User: A serine protease cleft is built to hold an extended peptide, so a binder has to satisfy exposed backbone groups there while fitting its side chains to the surrounding surface. How does that play out for a minibinder against this serine protease from Rhodobacterales?

Target: MMLKRLAICLLLGAIPDTSTAAGSDLTALRSRGELLGWEAVGRVSLGNGFCTGVLITRDLVLTAAHCVFDRQTGARIATQNIRFQAGYVAGHSLADRRIDRVVVDPAYRPRETGNIGTDMVPNDVALLRLESFISSSEADPFAVYADPEPGEKVTVLSYGRGRSEHPSWQRSCSVLWRQGGLMSFDCDVTFGSSGAPVLVRYGNRVRILSLISATAWTKDGEKVALGMELPAKVAELKRLMRNGALPNVQSGAGAKRIKVGSRTTSGGAKFVTVD

Starting binder: DFLDIFPLGPFEEGIQEKMEIFQEALVKALKKLSDEKKDEVSKKLFVFPGKDKDGKPDIKLVILTFPGLKLTVDLTKDNVEKELEEFVKKIEKA

A model of the two together, with the target as the first chain:
């Protein structure tokens, strides 16, 4: 007999190699108790698709710029078709709001058919304004990490393929490098993760270091996640959001300058008449 | 310095699976080429607007080019890996 019909090594052939990193490093957050403290992370619903977003103030959400463009036409998605669902799980959210304004990083340029290069990832940031505030009892916002020396260990929360109905997290992954506004991580991300916050601990608080923009493959075949430096980008997007709140109908033809008939200094205001 | 860069959304759910399959197959195929030949491959992704008569997404295509060679991959088909392997073999002979 029979040598041991067991030949067992057959069992070794059955060991799943399953992009293990993708499935095994992620933990689902399915209950209110598990969501406690993470309520600011939500689903950005875009009609036929979704991205991840994060609440940074009572009415401002960060996400990836490429999420708000129609991949087929390259045009902006109509703002009224966008919703933010804080702490979304299985059809329920802690807060659900329509978006009434989108500001995209001015240096971002959508490319036809959805391609993105390393030159554009640093600019892949958009700011969404909610139609109405989310209270702190519904979801407490995360602030952007402003310290120039980020921690080496990060956490990512995202909605992704196969996990669209609950957030998942990778509790710990690493910043691999950063250069020229581009950041790289060994975090496990997938489709739907665009706009997901990369989080660091800052004292007893959690802060947003970056947003997930894309996955990439090195020439050696190693998979990484790509994101961007946020502090200057977010400050500029907030400034543009505030400036655009002024009514445009009072702008005169020919672009009235604030300094007309006054000092040579324009007064520093960004607001201009309609050009 | 990257073989490929994939934005992580938004896609319709069924297309997301096909894009992941394509991404893995493409990286495996490109790793078989010399560095010189890797740099001469370019990729364009085309997503057609609308849905077919069954409500499914219209054809999504990726066009790969190398000097003198072109491959069109239909992401809704089950033959992506085979098509990419054959394309790389043609590049290796070029």

Expert: The binder lays its first strand along the cleft, hydrogen bonding to the backbone of target T215 and W217. The following loop brings binder L8 and G9 up to the target's catalytic H66 and S194, while the first helix covers target F191 and W217. All structures and binding effects here are computed estimates, untested by experiment.

User: What does E20K do in that helix?

Expert: Predicted binding is reduced. Binder E20 forms a salt bridge with target R161, hydrogen bonds to T190 and rests against F191. The lysine design has no reliable placement, so its contacts are unknown, but a positive charge facing the arginine probably turns attraction into repulsion. The starting binder stays the best design so far.

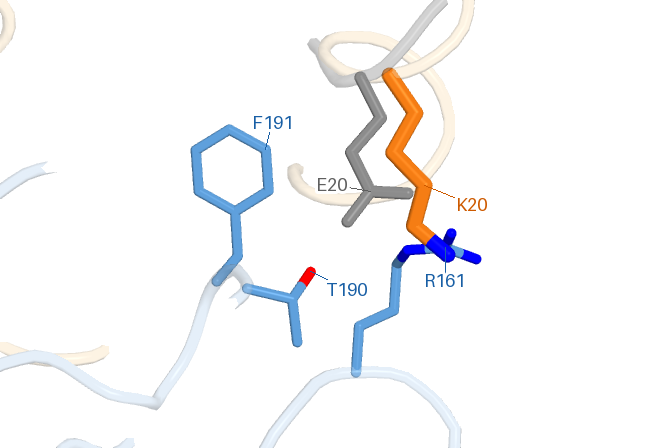
E20K laid onto the earlier pose near target R161, T190 and F191, with the old side chain gray, the new one orange and target residues blue. Each close-up shows one of several predicted models, with close polar atoms joined by dashes; the text follows the consensus of the predictions, so the two can differ.

User: And D4L, in the first strand?

Expert: This replacement greatly improves predicted binding. Binder D4 meets target W217 only through a backbone hydrogen bond. Leucine keeps that bond and also lies against the tryptophan, likely burying nonpolar surface where a carboxylate would prefer water. D4L is carried forward.

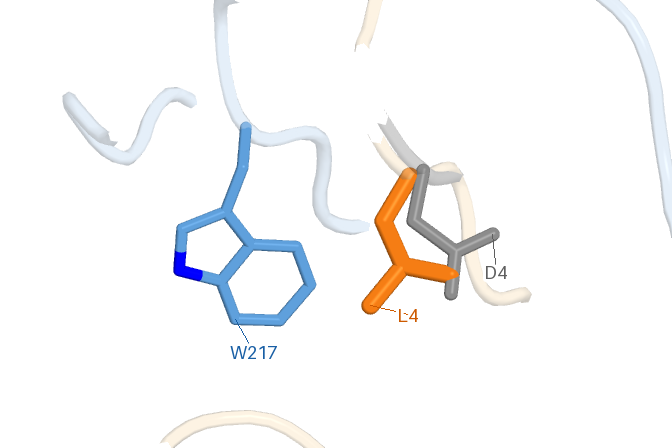
D4L beside target W217.

User: With that in place, what about F6N along the same strand?

Expert: It reduces predicted binding. Either residue bonds to the backbone of target T215, and asparagine even adds contact with target F191, so the local contacts offer little explanation. Binder L8 does lose its backbone bond to target S193, perhaps because asparagine supports an extended strand less well. F6 stays.

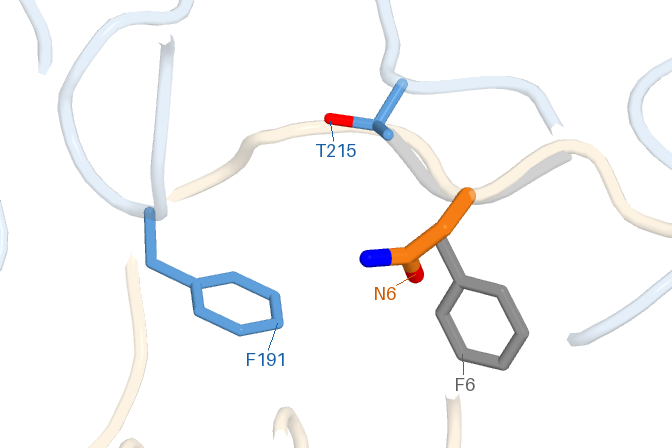
F6N with target F191 and T215.

User: How does F11D fare, in the loop beyond the catalytic site?

Expert: Predicted binding is sharply reduced. Binder F11 sits against target F191, whereas the aspartate design finds no dependable binding position. Exchanging an aromatic ring for a small charged group probably removes useful hydrophobic contact, and the replacement is dropped.

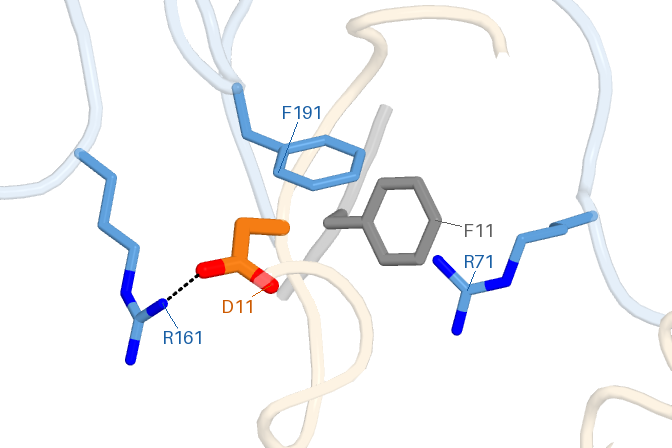
F11D among target R71, R161 and F191.

User: What happens with V27N, farther along the first helix?

Expert: There is a large reduction in predicted binding. Binder V27 touches target W217, and with asparagine the arrangement of the complex becomes uncertain. An amide is costly to bury without hydrogen bond partners, so it plausibly suits the indole surface less well than valine's methyl groups. V27 is retained.

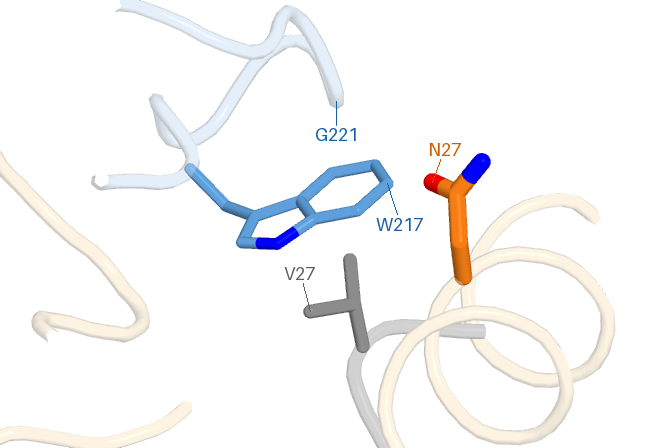
V27N near target W217 and G221.

User: What about F2E, near the binder's amino terminus?

Expert: Predicted binding is greatly reduced. Binder F2 nestles among target T118, W177, A216, W217, T218 and L226, a patch rich in nonpolar surface. The glutamate design cannot be placed with confidence. Its charge would presumably have to shed water there with little compensation, and F2 is kept.

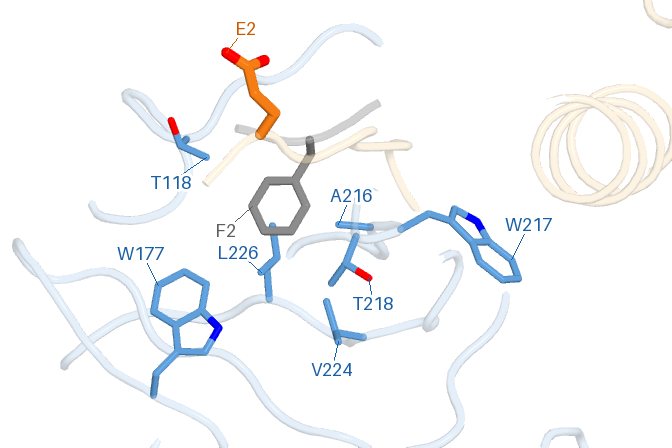
F2E at the target patch that includes W177, A216, W217 and L226.

User: And F2L at the same position?

Expert: Leucine reduces predicted binding, though less severely than glutamate. It still reaches target W177, A216 and L226, but loses T118, W217 and T218. Contacts appear elsewhere, including a backbone bond from binder D1 to target K219, while binder L8 loses backbone bonds to target S193, S194 and S213. Together, these replacements suggest that the patch favors both nonpolar character and the breadth of an aromatic ring. Phenylalanine stays.

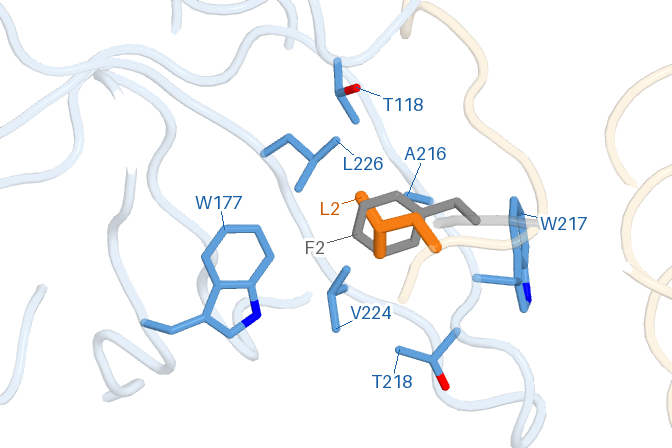
F2L surrounded by target T118, W177, A216, W217, T218, V224 and L226.

User: What does I5Y do in the first strand?

Expert: Predicted binding is essentially unchanged. Binder I5 contacts target I116, G117 and A216; tyrosine keeps I116 and G117 and exchanges A216 for T118 and A214. The backbone bond to target G192 passes from binder L8 to G9, and L8 also loses its backbone bonds to target S193 and S194. The site seems to accommodate a larger side chain without net benefit, so I5 remains.

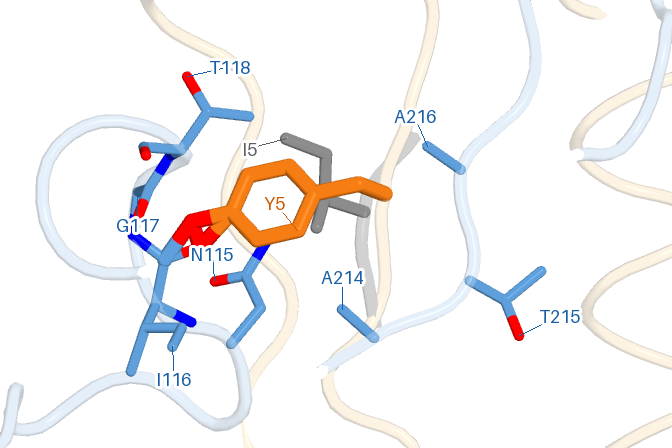
I5Y between target N115 to T118 and A214 to A216.

User: How about L3G, at the start of that strand?

Expert: It strongly reduces predicted binding. Binder L3 pairs with the backbone of target W217 and leans against T218 and K219. With glycine, no trustworthy pose emerges. Removing the side chain sacrifices contact surface and frees the backbone, either of which could destabilize the pairing. L3 is kept.

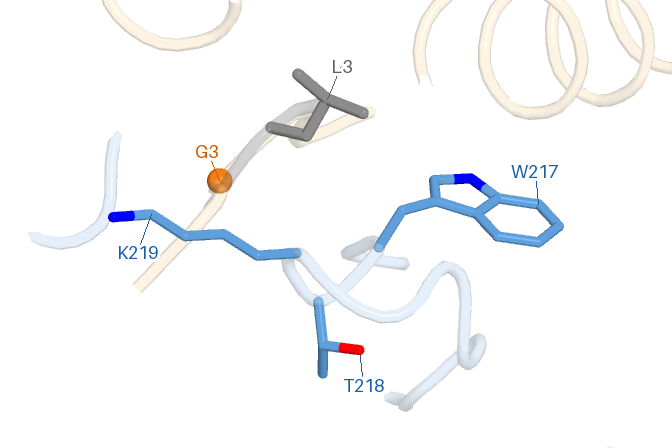
L3G alongside target W217, T218 and K219.

User: What if the neighboring position changes again, with L4Y?

Expert: Predicted binding is much reduced. Tyrosine preserves the backbone bond to target W217 but lacks leucine's side-chain contact with it. Binder F2 and Q23 also lose touch with that tryptophan, although binder F6 gains it. Since aspartate and tyrosine both trail leucine, a moderately sized aliphatic group appears to fit best. L4 stays.

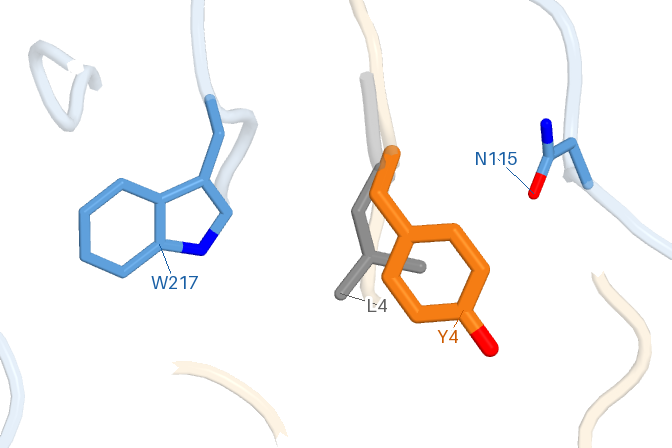
L4Y with target N115 and W217.

User: What is the effect of K43L, in the second helix?

Expert: This design has reduced predicted binding. Binder K43 makes a backbone-mediated hydrogen bond with target N115, which leucine only grazes. Binder L3 also loses contact with target K219, and binder L8 its backbone bonds to target S193 and S194. The polar link may help seat the binder, and lysine is retained.

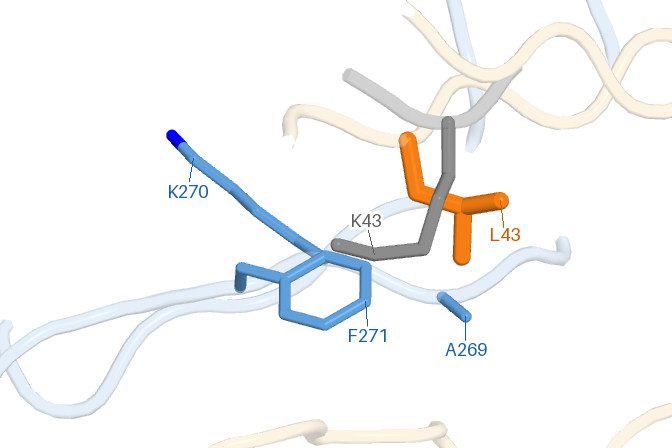
K43L shown with target A269, K270 and F271.

User: And E12Q, in the loop before the first helix?

Expert: It leaves predicted binding about the same. Binder E12 rests against target N48, and glutamine hydrogen bonds to that residue. The new bond may merely substitute for one with water, and the negative charge seems dispensable. The best design so far keeps E12.

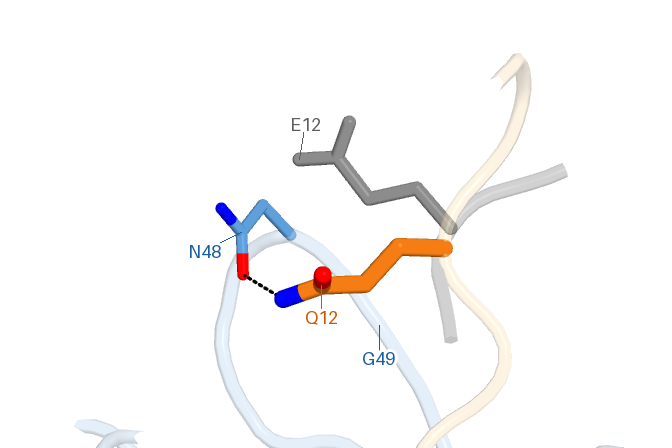
E12Q next to target N48 and G49.

User: Back in the first strand, what does L3H do?

Expert: Predicted binding is reduced, less steeply than with glycine. Histidine holds the backbone bond to target W217 but gives up leucine's contacts with T218 and K219. Among other shifts, binder F2 and L4 no longer lie against target W217. Both replacements at this position suggest that leucine's nonpolar side chain adds something beyond backbone pairing, and it stays.

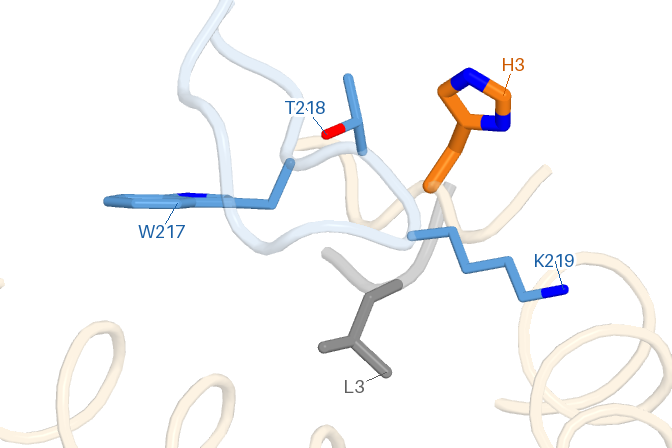
L3H near target W217, T218 and K219.

User: How does E24K fare, in the first helix?

Expert: Predicted binding is greatly improved. Binder E24 has no persistent partner on the target, whereas lysine settles against target W217. Its methylene chain can cover the indole, and its charge might add a cation–π attraction.

The strand's contacts shift too. Binder L4 trades side-chain contact with target W217 for N115, binder I5 gains a backbone bond to target I116, and binder F6 reaches target G114, while binder L8 loses backbone bonds to target G192 and S193. The benefit may therefore involve this wider rearrangement. E24K joins D4L in the best design so far.

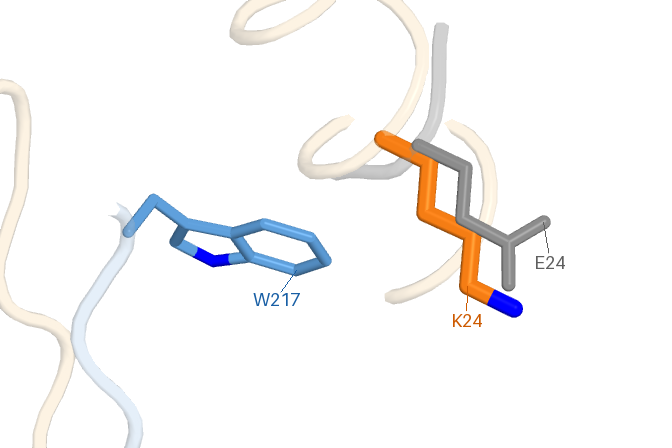
E24K beside target W217.

User: On that background, what about P57Q, in a later loop?

Expert: Glutamine reduces predicted binding. Binder P57 only brushes target Q72, and Q57 is just as marginal against target N48, so direct contacts explain little. Among the changes elsewhere, binder L3 loses target T218 and binder I5 loses its backbone bond to target I116. Proline may help indirectly by restraining the loop, and it is kept.

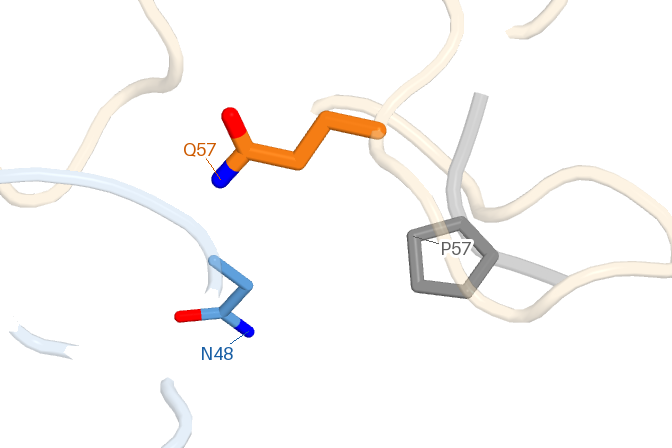
P57Q near target N48, with the old binder laid onto the new pose.

User: Which design is best overall?

Expert: It is D4L/E24K, with a confidently modeled interface and predicted binding greatly improved over the start.

Final binder: DFLLIFPLGPFEEGIQEKMEIFQKALVKALKKLSDEKKDEVSKKLFVFPGKDKDGKPDIKLVILTFPGLKLTVDLTKDNVEKELEEFVKKIEKA

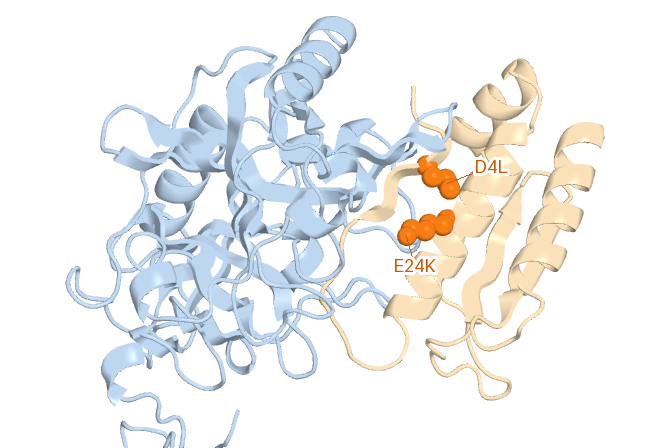
The whole final complex, with the target pale blue, the binder pale orange and the D4L/E24K side chains as orange spheres.

User: What does this target want from a binder?

Expert: The predictions favor a strand paired with the backbone of target T215 and W217, carrying an aromatic ring at binder position 2, leucines at 3 and 4, and phenylalanine over asparagine at 6. Position 5 accepts isoleucine or tyrosine. Binder P7 to P10 occupy the catalytic region, though no replacement probes their preferences. Beyond them, position 11 favors phenylalanine over aspartate, and 12 accepts glutamate or glutamine.

On the binder's first helix, the predictions favor acidic E20 facing target R161, with long, cationic K24 and nonpolar V27 against target W217. The same glutamate-to-lysine replacement has opposite effects at 20 and 24, so charge is best matched to the local partner. They also favor keeping binder K43 and P57, and avoiding acids at 2, 4 and 11, glycine or histidine at 3, tyrosine at 4, lysine at 20 and asparagine at 27.